The target is the plasmid maintenance system killer protein from Bacteroidaceae.

Target sequence: MEVVFEKEYLRAMYETGQCADKKHRYQPAIIRKYIQTINLMRKLHNVMGLCQYNSLRYEKLKGDKAGLSSVRVNDQYRIEFKEYTEDGETIATICNIVDLSNHYK

Starting binder sequence: QEFDYAELEDLSDEQADALVDYMIDFFGSPAEALKEFDELMPDPNDAPLLAFLLGEPFARAGGRLFERNGPRIRARLERRAEEEAAQ

Modelled complex:
């Protein structure tokens, strides 16, 4: 499926393996998993493909993050994204990456 | 050492050691590699995910690599994590 990025630092991190944004400091291993998780998403036909991997913990977020979905990177980080359905489809085929979020505060 | 893991069923000791070294580097430490192994391996559908995350040549080998060699890989990861903790 198609993956796009809401913020420049997210796209640059996927493309270069480095994060130049001073407000977001990620260990190299986290960036490697982020890249490979996005590569997996791009190989899947649609978001339902994420359900086949229980450890991704694919879910639609609730509360103040309603409208976002997430997949696990590790115990500390998840990828948060918006889903879009193309014309004539019933299942989302486009993911817009919004954040690489540390869900331990 | 470069091995074509996609052609292998059972790993030699050398091949297992090389795979474990790679996993430790990819995940950042022996402790992190063991933690991620234990998160991914209990579900047989996640073994292919582990192979994919590591990239080539492991992605081509698929989940079979870890399903067949899991105990030997885990034992090595655990030993390396214990050695790191003792330093």
């Amino acid at each position: 499926m198609e993956v796009v990025f809401e913020k420049e630092y997210l796209r640059a991190m996927y493309e270069t393996g480095q994060c130049a944004d001073k407000k977001h400091r990620y260990q190299p291993a986290i960036i490697r998993k982020y890249i490979q998780t996005i590569n997996l998403m791009r190989k899947l036909h649609n978001v339902m493909g994420l359900c086949q991997y229980n450890s991704l913990r694919y879910e639609k977020l609730k509360g103040d993050k309603a409208g976002l979905s997430s997949v696990r990177v590790n115990d500390q980080y998840r990828i948060e994204f918006k889903e879009y359905t193309e014309d004539g489809e019933t299942i989302a085929t486009i993911c817009n990456i919004v954040d690489l979020s540390n869900h331990y505060k | 050492q470069e091995f074509d893991y996609a052609e292998l069923e059972d790993l030699s000791d050398e091949q297992a050691d090389a795979l474990v070294d790679y996993m430790i580097d990819f995940f950042g430490s022996p402790a992190e590699a063991l933690k991620e192994f234990d998160e991914l391996m209990p579900d047989p559908n996640d073994a292919p995910l582990l192979a994919f995350l590591l990239g080539e040549p492991f992605a081509r080998a698929g989940g079979r690599l870890f399903e067949r060699n899991g105990p030997r890989i885990r034992a090595r990861l655990e030993r390396r994590a214990e050695e790191e903790a003792a330093q």

Every structure here is computed, and every verdict on binding comes from a prediction of interface quality, not from a measurement.

What does G55L do in the loop after the binder's third helix?

Prediction: The modelled interface deteriorates sharply. Gly55 only grazes the target's Gln36, yet with leucine no reliable binding pose emerges. The loop may need glycine's small size or its freedom to adopt unusual backbone angles.

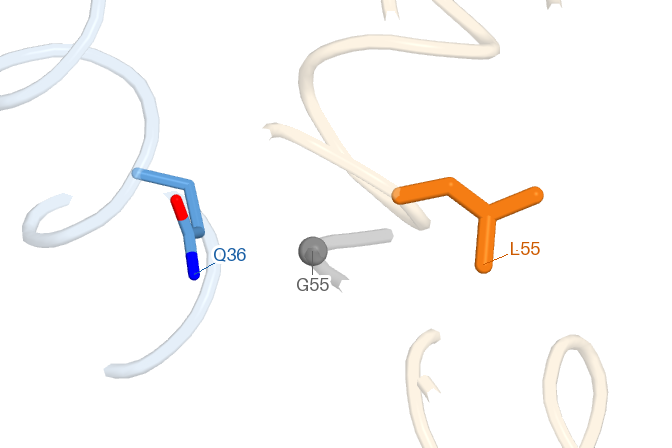
G55L near the target's Gln36, with the old side chain in gray, the new one in orange and target residues in blue. Each close-up shows one of several predicted models, with close polar atoms joined by dashes; some don't hold up in repeat predictions, and the text doesn't count them.

How does F27K, in the binder's first helix, compare with the parent sequence?

Prediction: Predicted affinity falls steeply. Phe27 rests against the target's Lys33, whereas the mutant has no dependable placement. Lysine removes the ring and brings positive charge to an already positive patch, and either could be costly.

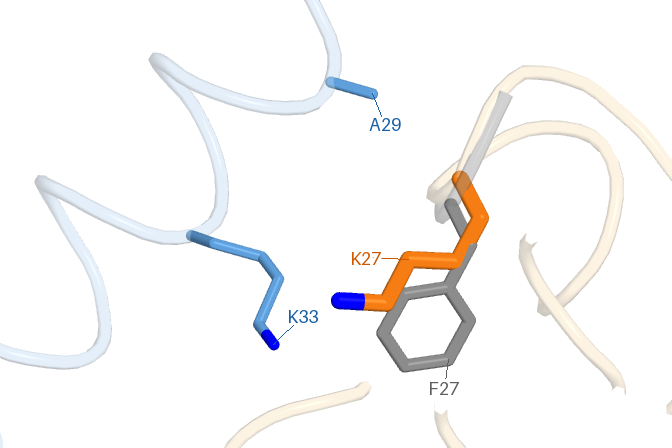
F27K overlaid on the parent's pose, with the target's Ala29 and Lys33.

What about a small, uncharged residue there, with F27S?

Prediction: This mutant comes out behind in the prediction. Serine gives up the packing on the target's Lys33 and just brushes Ala29 and Arg32. The binder's Glu36 also loses its salt bridge to Arg72, and Glu39 its contacts with Arg57 and Arg72. Since a neutral replacement also suffers, the ring itself seems to matter.

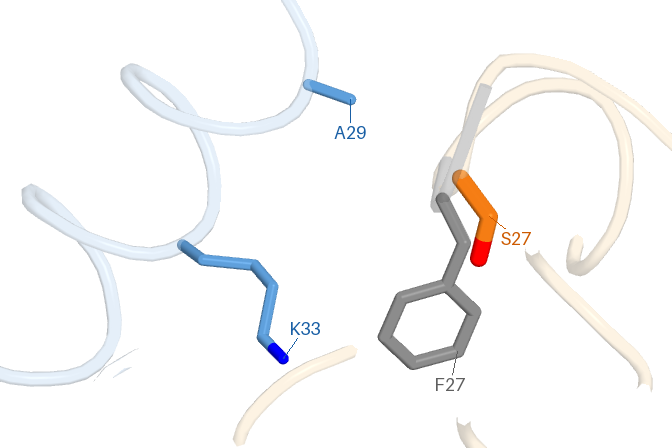
F27S with the target's Ala29 and Lys33.

What happens when F26A shortens the neighboring side chain?

Prediction: The change is expected to hurt badly. Phe26 lies against the target's Arg32, Lys33 and Gln36, and its backbone hydrogen-bonds to Arg32. With alanine, the model finds no convincing complex. Those long polar side chains probably offer their carbon stems as a surface that a ring can cover and a methyl group cannot.

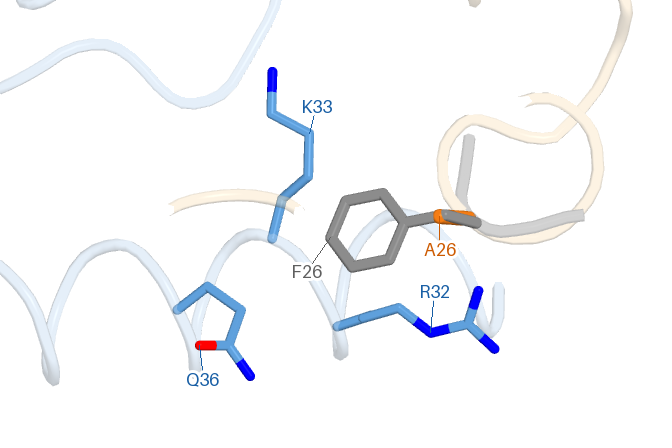
F26A with the target's Arg32, Lys33 and Gln36.

How does the binder's third helix respond to L49V?

Prediction: The change is predicted to diminish binding. Leu49 packs against the target's Tyr53 and Leu56, while valine touches Tyr53 and the target's Leu40 but misses Leu56. The binder's Asp46 and Pro48 gain packing, Asp43 loses some, and Glu36 parts from Arg72. Valine is shorter and less suited to helices, so it may fit this hydrophobic patch less well.

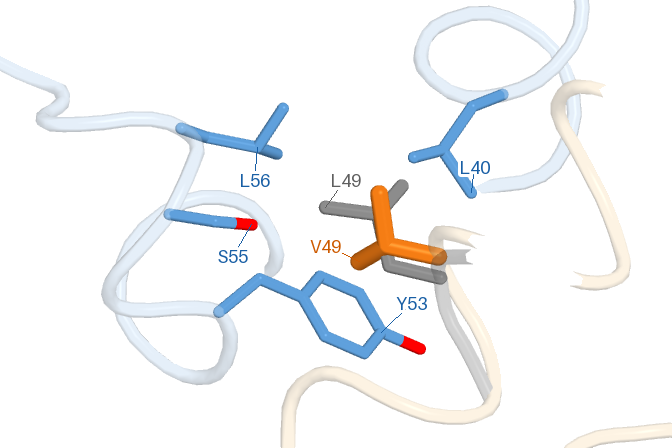
L49V with the target's Leu40, Tyr53, Ser55 and Leu56.

What follows from D43G, in the loop between the binder's second and third helices?

Prediction: Predicted affinity falls. Asp43 hydrogen-bonds to and rests on the target's Asn54, but glycine keeps no lasting contact. The binder's Glu39 and Asp46 lose packing too, although Asn45 gains a hydrogen bond to the target's Gln52 backbone. Removing a polar anchor and adding flexibility probably loosens the loop.

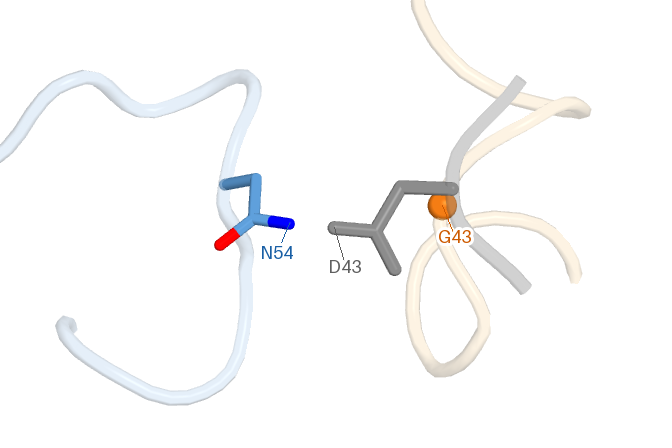
D43G with the target's Asn54.

What is the effect of L40M in the binder's second helix?

Prediction: The modelled interface improves. The binder's Leu40 packs on the target's Ser55, while methionine only skims Ser55 and Lys33, so direct contacts do not explain the gain. The flexible, unbranched side chain may let the helix settle differently, as the binder's Glu36 now packs on Asn74. L40M joins the parent sequence.

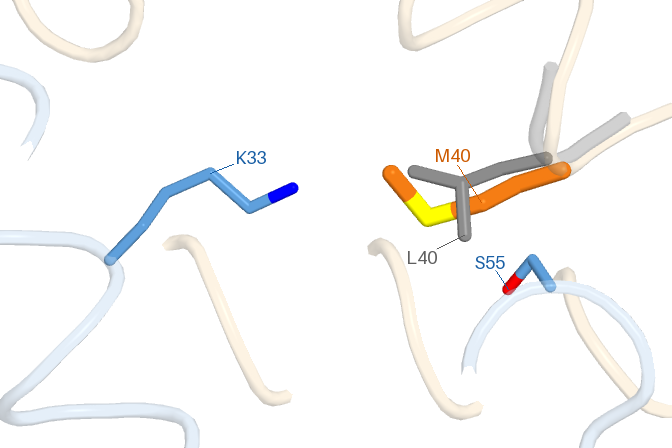
L40M with the target's Lys33 and Ser55.

Back in the first helix, how does F26L fare?

Prediction: It comes out far behind in the prediction. Leucine makes only glancing contact with the target's Ala29 and Arg32, losing the ring's packing and the backbone hydrogen bond to Arg32. A backbone hydrogen bond to the target's Gln36 also shifts from the binder's Phe52 to Leu53. Alongside F26A, this suggests that hydrophobicity is not enough without a broad, flat face.

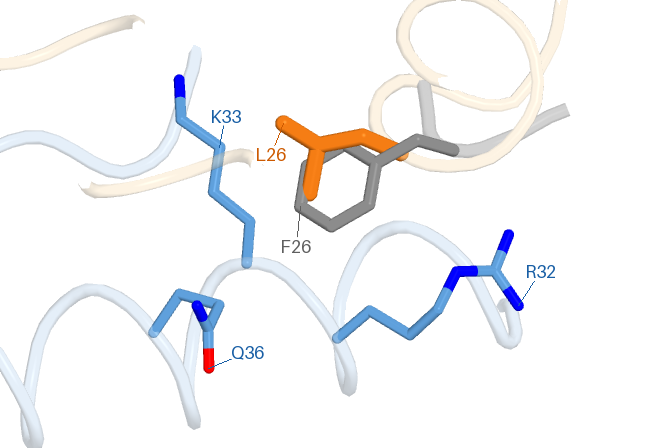
F26L with the target's Arg32, Lys33 and Gln36.

What does D46M bring to the binder's third helix?

Prediction: A large drop in predicted affinity. Asp46 hydrogen-bonds to the backbone of the target's Asn54 and Ser55 and to the Ser55 side chain, and packs on Tyr53 and Ser55. The mutant cannot be placed with confidence. A compact carboxylate suits such a cluster of polar groups, and methionine is unlikely to satisfy them.

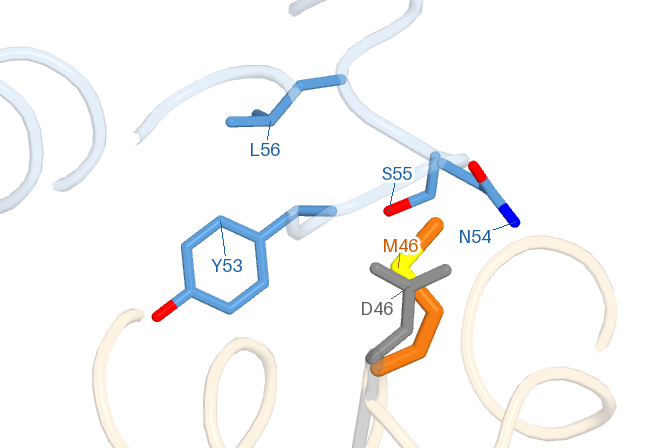
D46M overlaid on the parent's pose, with the target's Tyr53, Asn54, Ser55 and Leu56.

What if K35F trades a charge for a ring in the second helix?

Prediction: The modelled interface is about as good as before. In the current parent sequence, Lys35 forms a salt bridge with the target's Asp75, and phenylalanine packs against that residue instead. The binder's Glu32 replaces Glu39 as a like-charged neighbor of Asp75. The salt bridge appears replaceable, but the change is not kept.

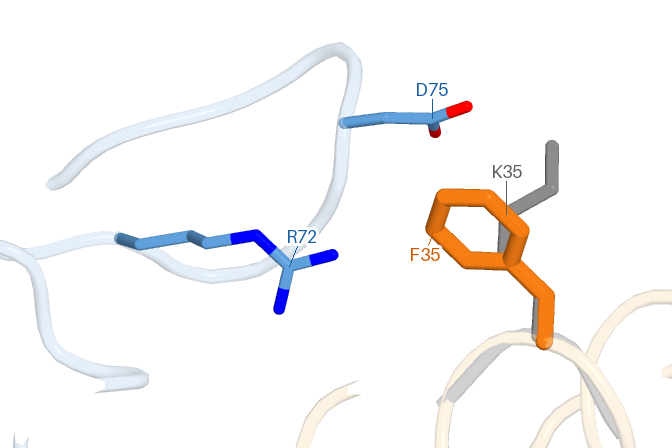
K35F with the target's Arg72 and Asp75.

And the reverse kind of trade, L49D in the third helix?

Prediction: This change is expected to hurt severely. Leu49 by now nestles against the target's Leu40, Tyr53 and Leu56, and with aspartate no trustworthy pose remains. Burying a charge among these side chains would mean stripping away its water with little in return, which may be why it fares worse than valine.

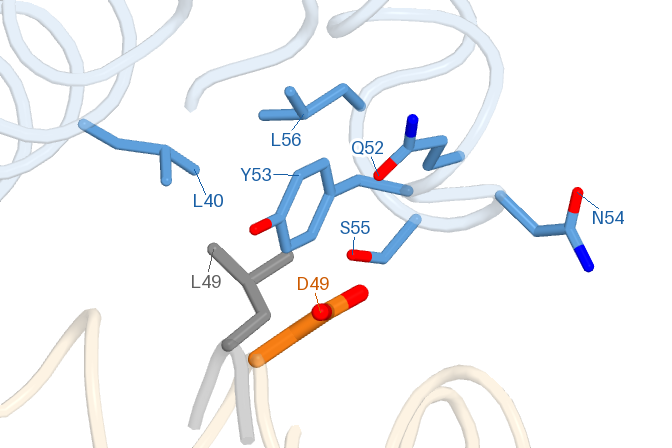
L49D with the target's Leu40 and the stretch from Gln52 to Leu56.

How does D25W affect the binder's first helix?

Prediction: It is predicted to boost binding. Asp25 engages the target's Arg32 only through a backbone hydrogen bond. Tryptophan keeps that bond and adds packing on Arg32, while the binder's Leu53 gains a backbone hydrogen bond to Gln36. Aromatic rings pair well with arginine's flat, positive end, a plausible source of the gain. D25W is carried forward alongside L40M.

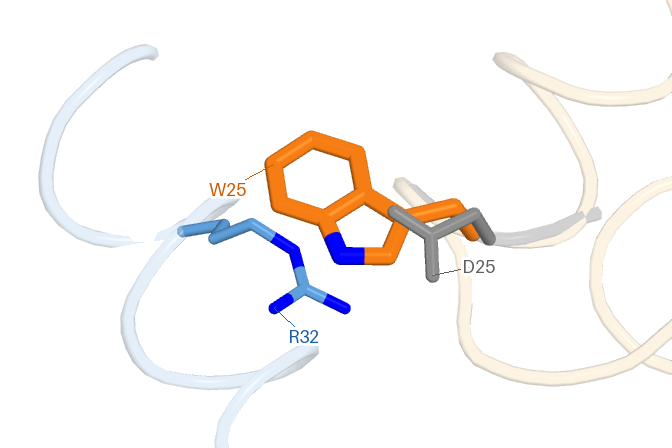
D25W with the target's Arg32.

What comes of reversing a charge in the binder's fifth helix with E78R?

Prediction: Predicted affinity is essentially unchanged. Neither glutamate nor arginine makes a lasting contact with the target, so the charge here probably has little bearing on the interface. The parent sequence keeps Glu78.

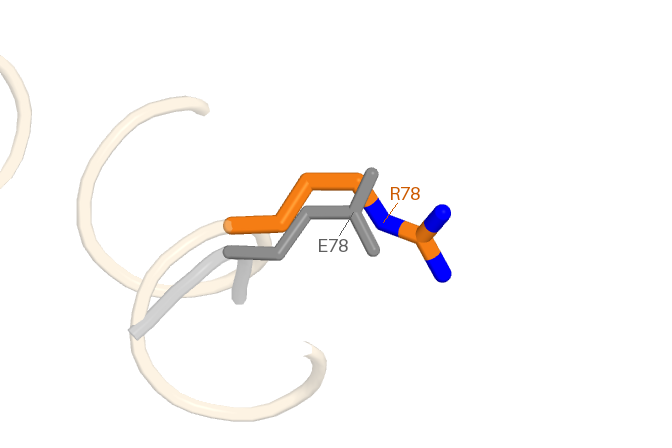
E78R, with no target residue close enough to be drawn.

Where does A59R, in the binder's fourth helix, leave the design?

Prediction: Roughly level with the parent sequence in the model. Ala59 has no steady contact, whereas arginine reaches the target's Gln36 and hydrogen-bonds to it. However, the backbones of the binder's Phe52 and Leu53 lose their bonds to that same glutamine, so gain and loss may cancel. Ala59 stays.

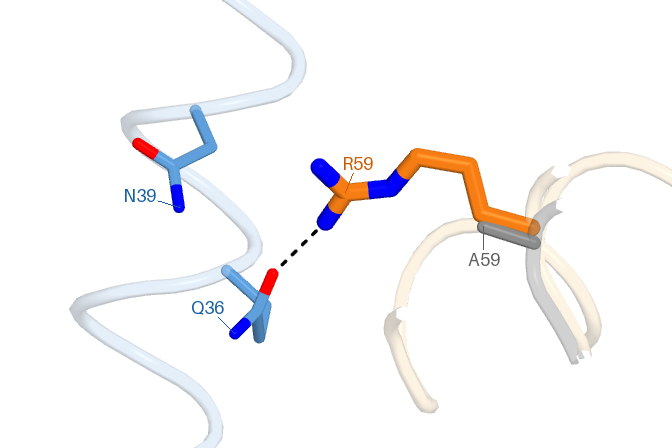
A59R with the target's Gln36 and Asn39.

What does P48E do in the binder's third helix?

Prediction: The mutant comes out ahead in the prediction. Neither residue holds a contact with the target, but the binder's Asn45 gains a hydrogen bond to the backbone of the target's Gln52. The effect is likely indirect: replacing a rigid proline may let the start of the helix adjust. P48E becomes part of the parent sequence.

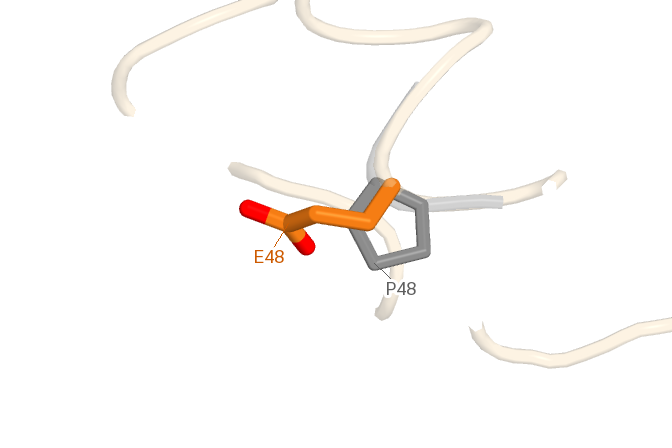
P48E, with no target residue near enough to be shown.

How does E39Y play out in the second helix?

Prediction: The modelled interface holds about steady. Glu39 forms a salt bridge with the target's Arg57 and packs on Arg72, but sits near the like-charged Asp75. Tyrosine hydrogen-bonds to Arg57 and packs on Ser55 and Arg72. Extra packing and relief from repulsion may offset the lost salt bridge. The change is not adopted.

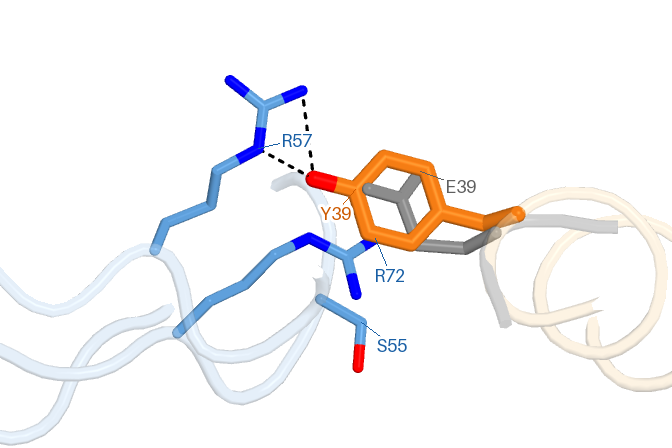
E39Y with the target's Ser55, Arg57 and Arg72.

What difference does L53M make in the binder's third helix?

Prediction: Hardly any to predicted affinity. Like leucine, methionine packs on the target's Gln36 and hydrogen-bonds to it through the backbone, and it also reaches Thr37. Either hydrophobic side chain seems adequate, and Leu53 remains.

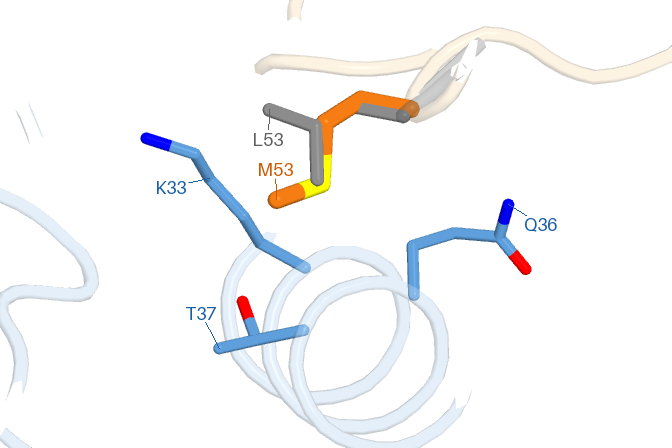
L53M with the target's Lys33, Gln36 and Thr37.

What about a nonpolar side chain at the binder's position 39, with E39L?

Prediction: The mutant roughly ties with the parent sequence in the prediction. Leucine packs on the target's Ser55 and Arg72 without bonding to Arg57, and the binder's Glu36 loses its packing on Asn74. Glutamate, tyrosine and leucine all rest on Arg72, which suggests that a polar link to Arg57 is optional. Glu39 is retained.

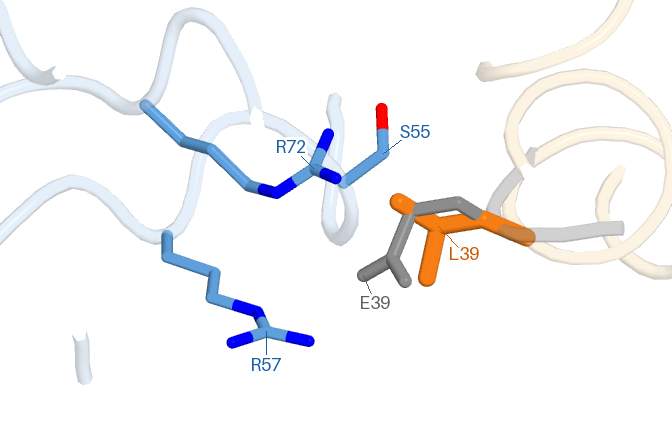
E39L with the target's Ser55, Arg57 and Arg72.

How does a larger ring, F26W, compare in the first helix?

Prediction: The change is expected to be about neutral. Tryptophan preserves phenylalanine's packing on the target's Arg32, Lys33 and Gln36 and the backbone hydrogen bond to Arg32. The binder's Glu32 gains a hydrogen bond to Asn74 and Glu39 a salt bridge to Arg72, without clear benefit. Given the alanine and leucine mutants, this site appears to want an aromatic ring. Phe26 is kept.

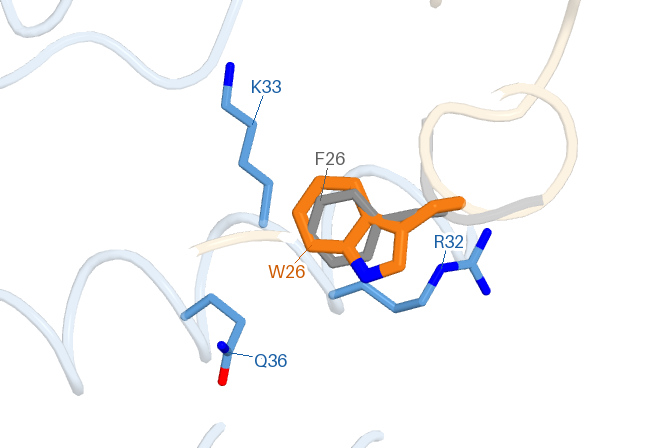
F26W with the target's Arg32, Lys33 and Gln36.

The best design overall carries L40M, D25W and P48E. It comes out far ahead of the starting binder in the prediction, and its interface is modelled with confidence.

Final binder sequence: QEFDYAELEDLSDEQADALVDYMIWFFGSPAEALKEFDEMMPDPNDAELLAFLLGEPFARAGGRLFERNGPRIRARLERRAEEEAAQ

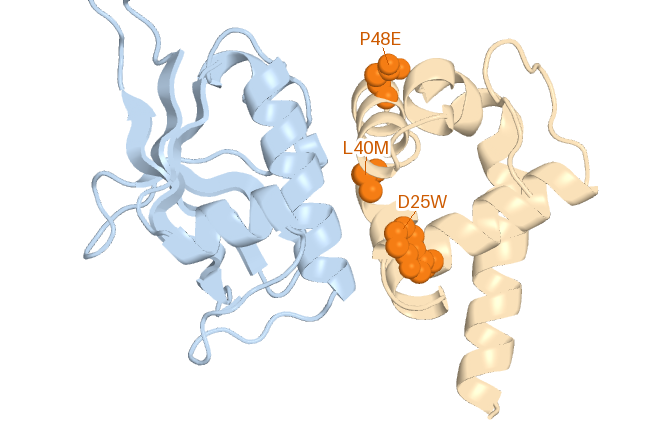
The whole final complex, with the target in pale blue, the binder in pale orange and the side chains that differ from the start as orange spheres.

Against this target, the predictions favor aromatic rings over the helix bearing Arg32, Lys33 and Gln36: tryptophan at binder position 25, phenylalanine or tryptophan at 26, and phenylalanine at 27. They favor leucine at binder position 49, against the target's Leu40, Tyr53 and Leu56, and aspartates at 43 and 46 to hydrogen-bond with the target's Asn54 and Ser55. Methionine at binder position 40 and glutamate at 48 are also preferred, probably for indirect reasons.

The binder's Glu36 pairs with the target's Lys33 and Arg72, and Phe52 covers the target's Asn39, Leu40 and Lys43, though no mutant tests either. Binder positions 35, 39, 53, 59 and 78 accept the alternatives tried with little predicted effect, so an added contact does not guarantee a gain. The predictions argue against removing the rings at 26 and 27, shortening or charging Leu49, giving up either anchoring aspartate, or putting a bulky residue such as leucine in place of Gly55.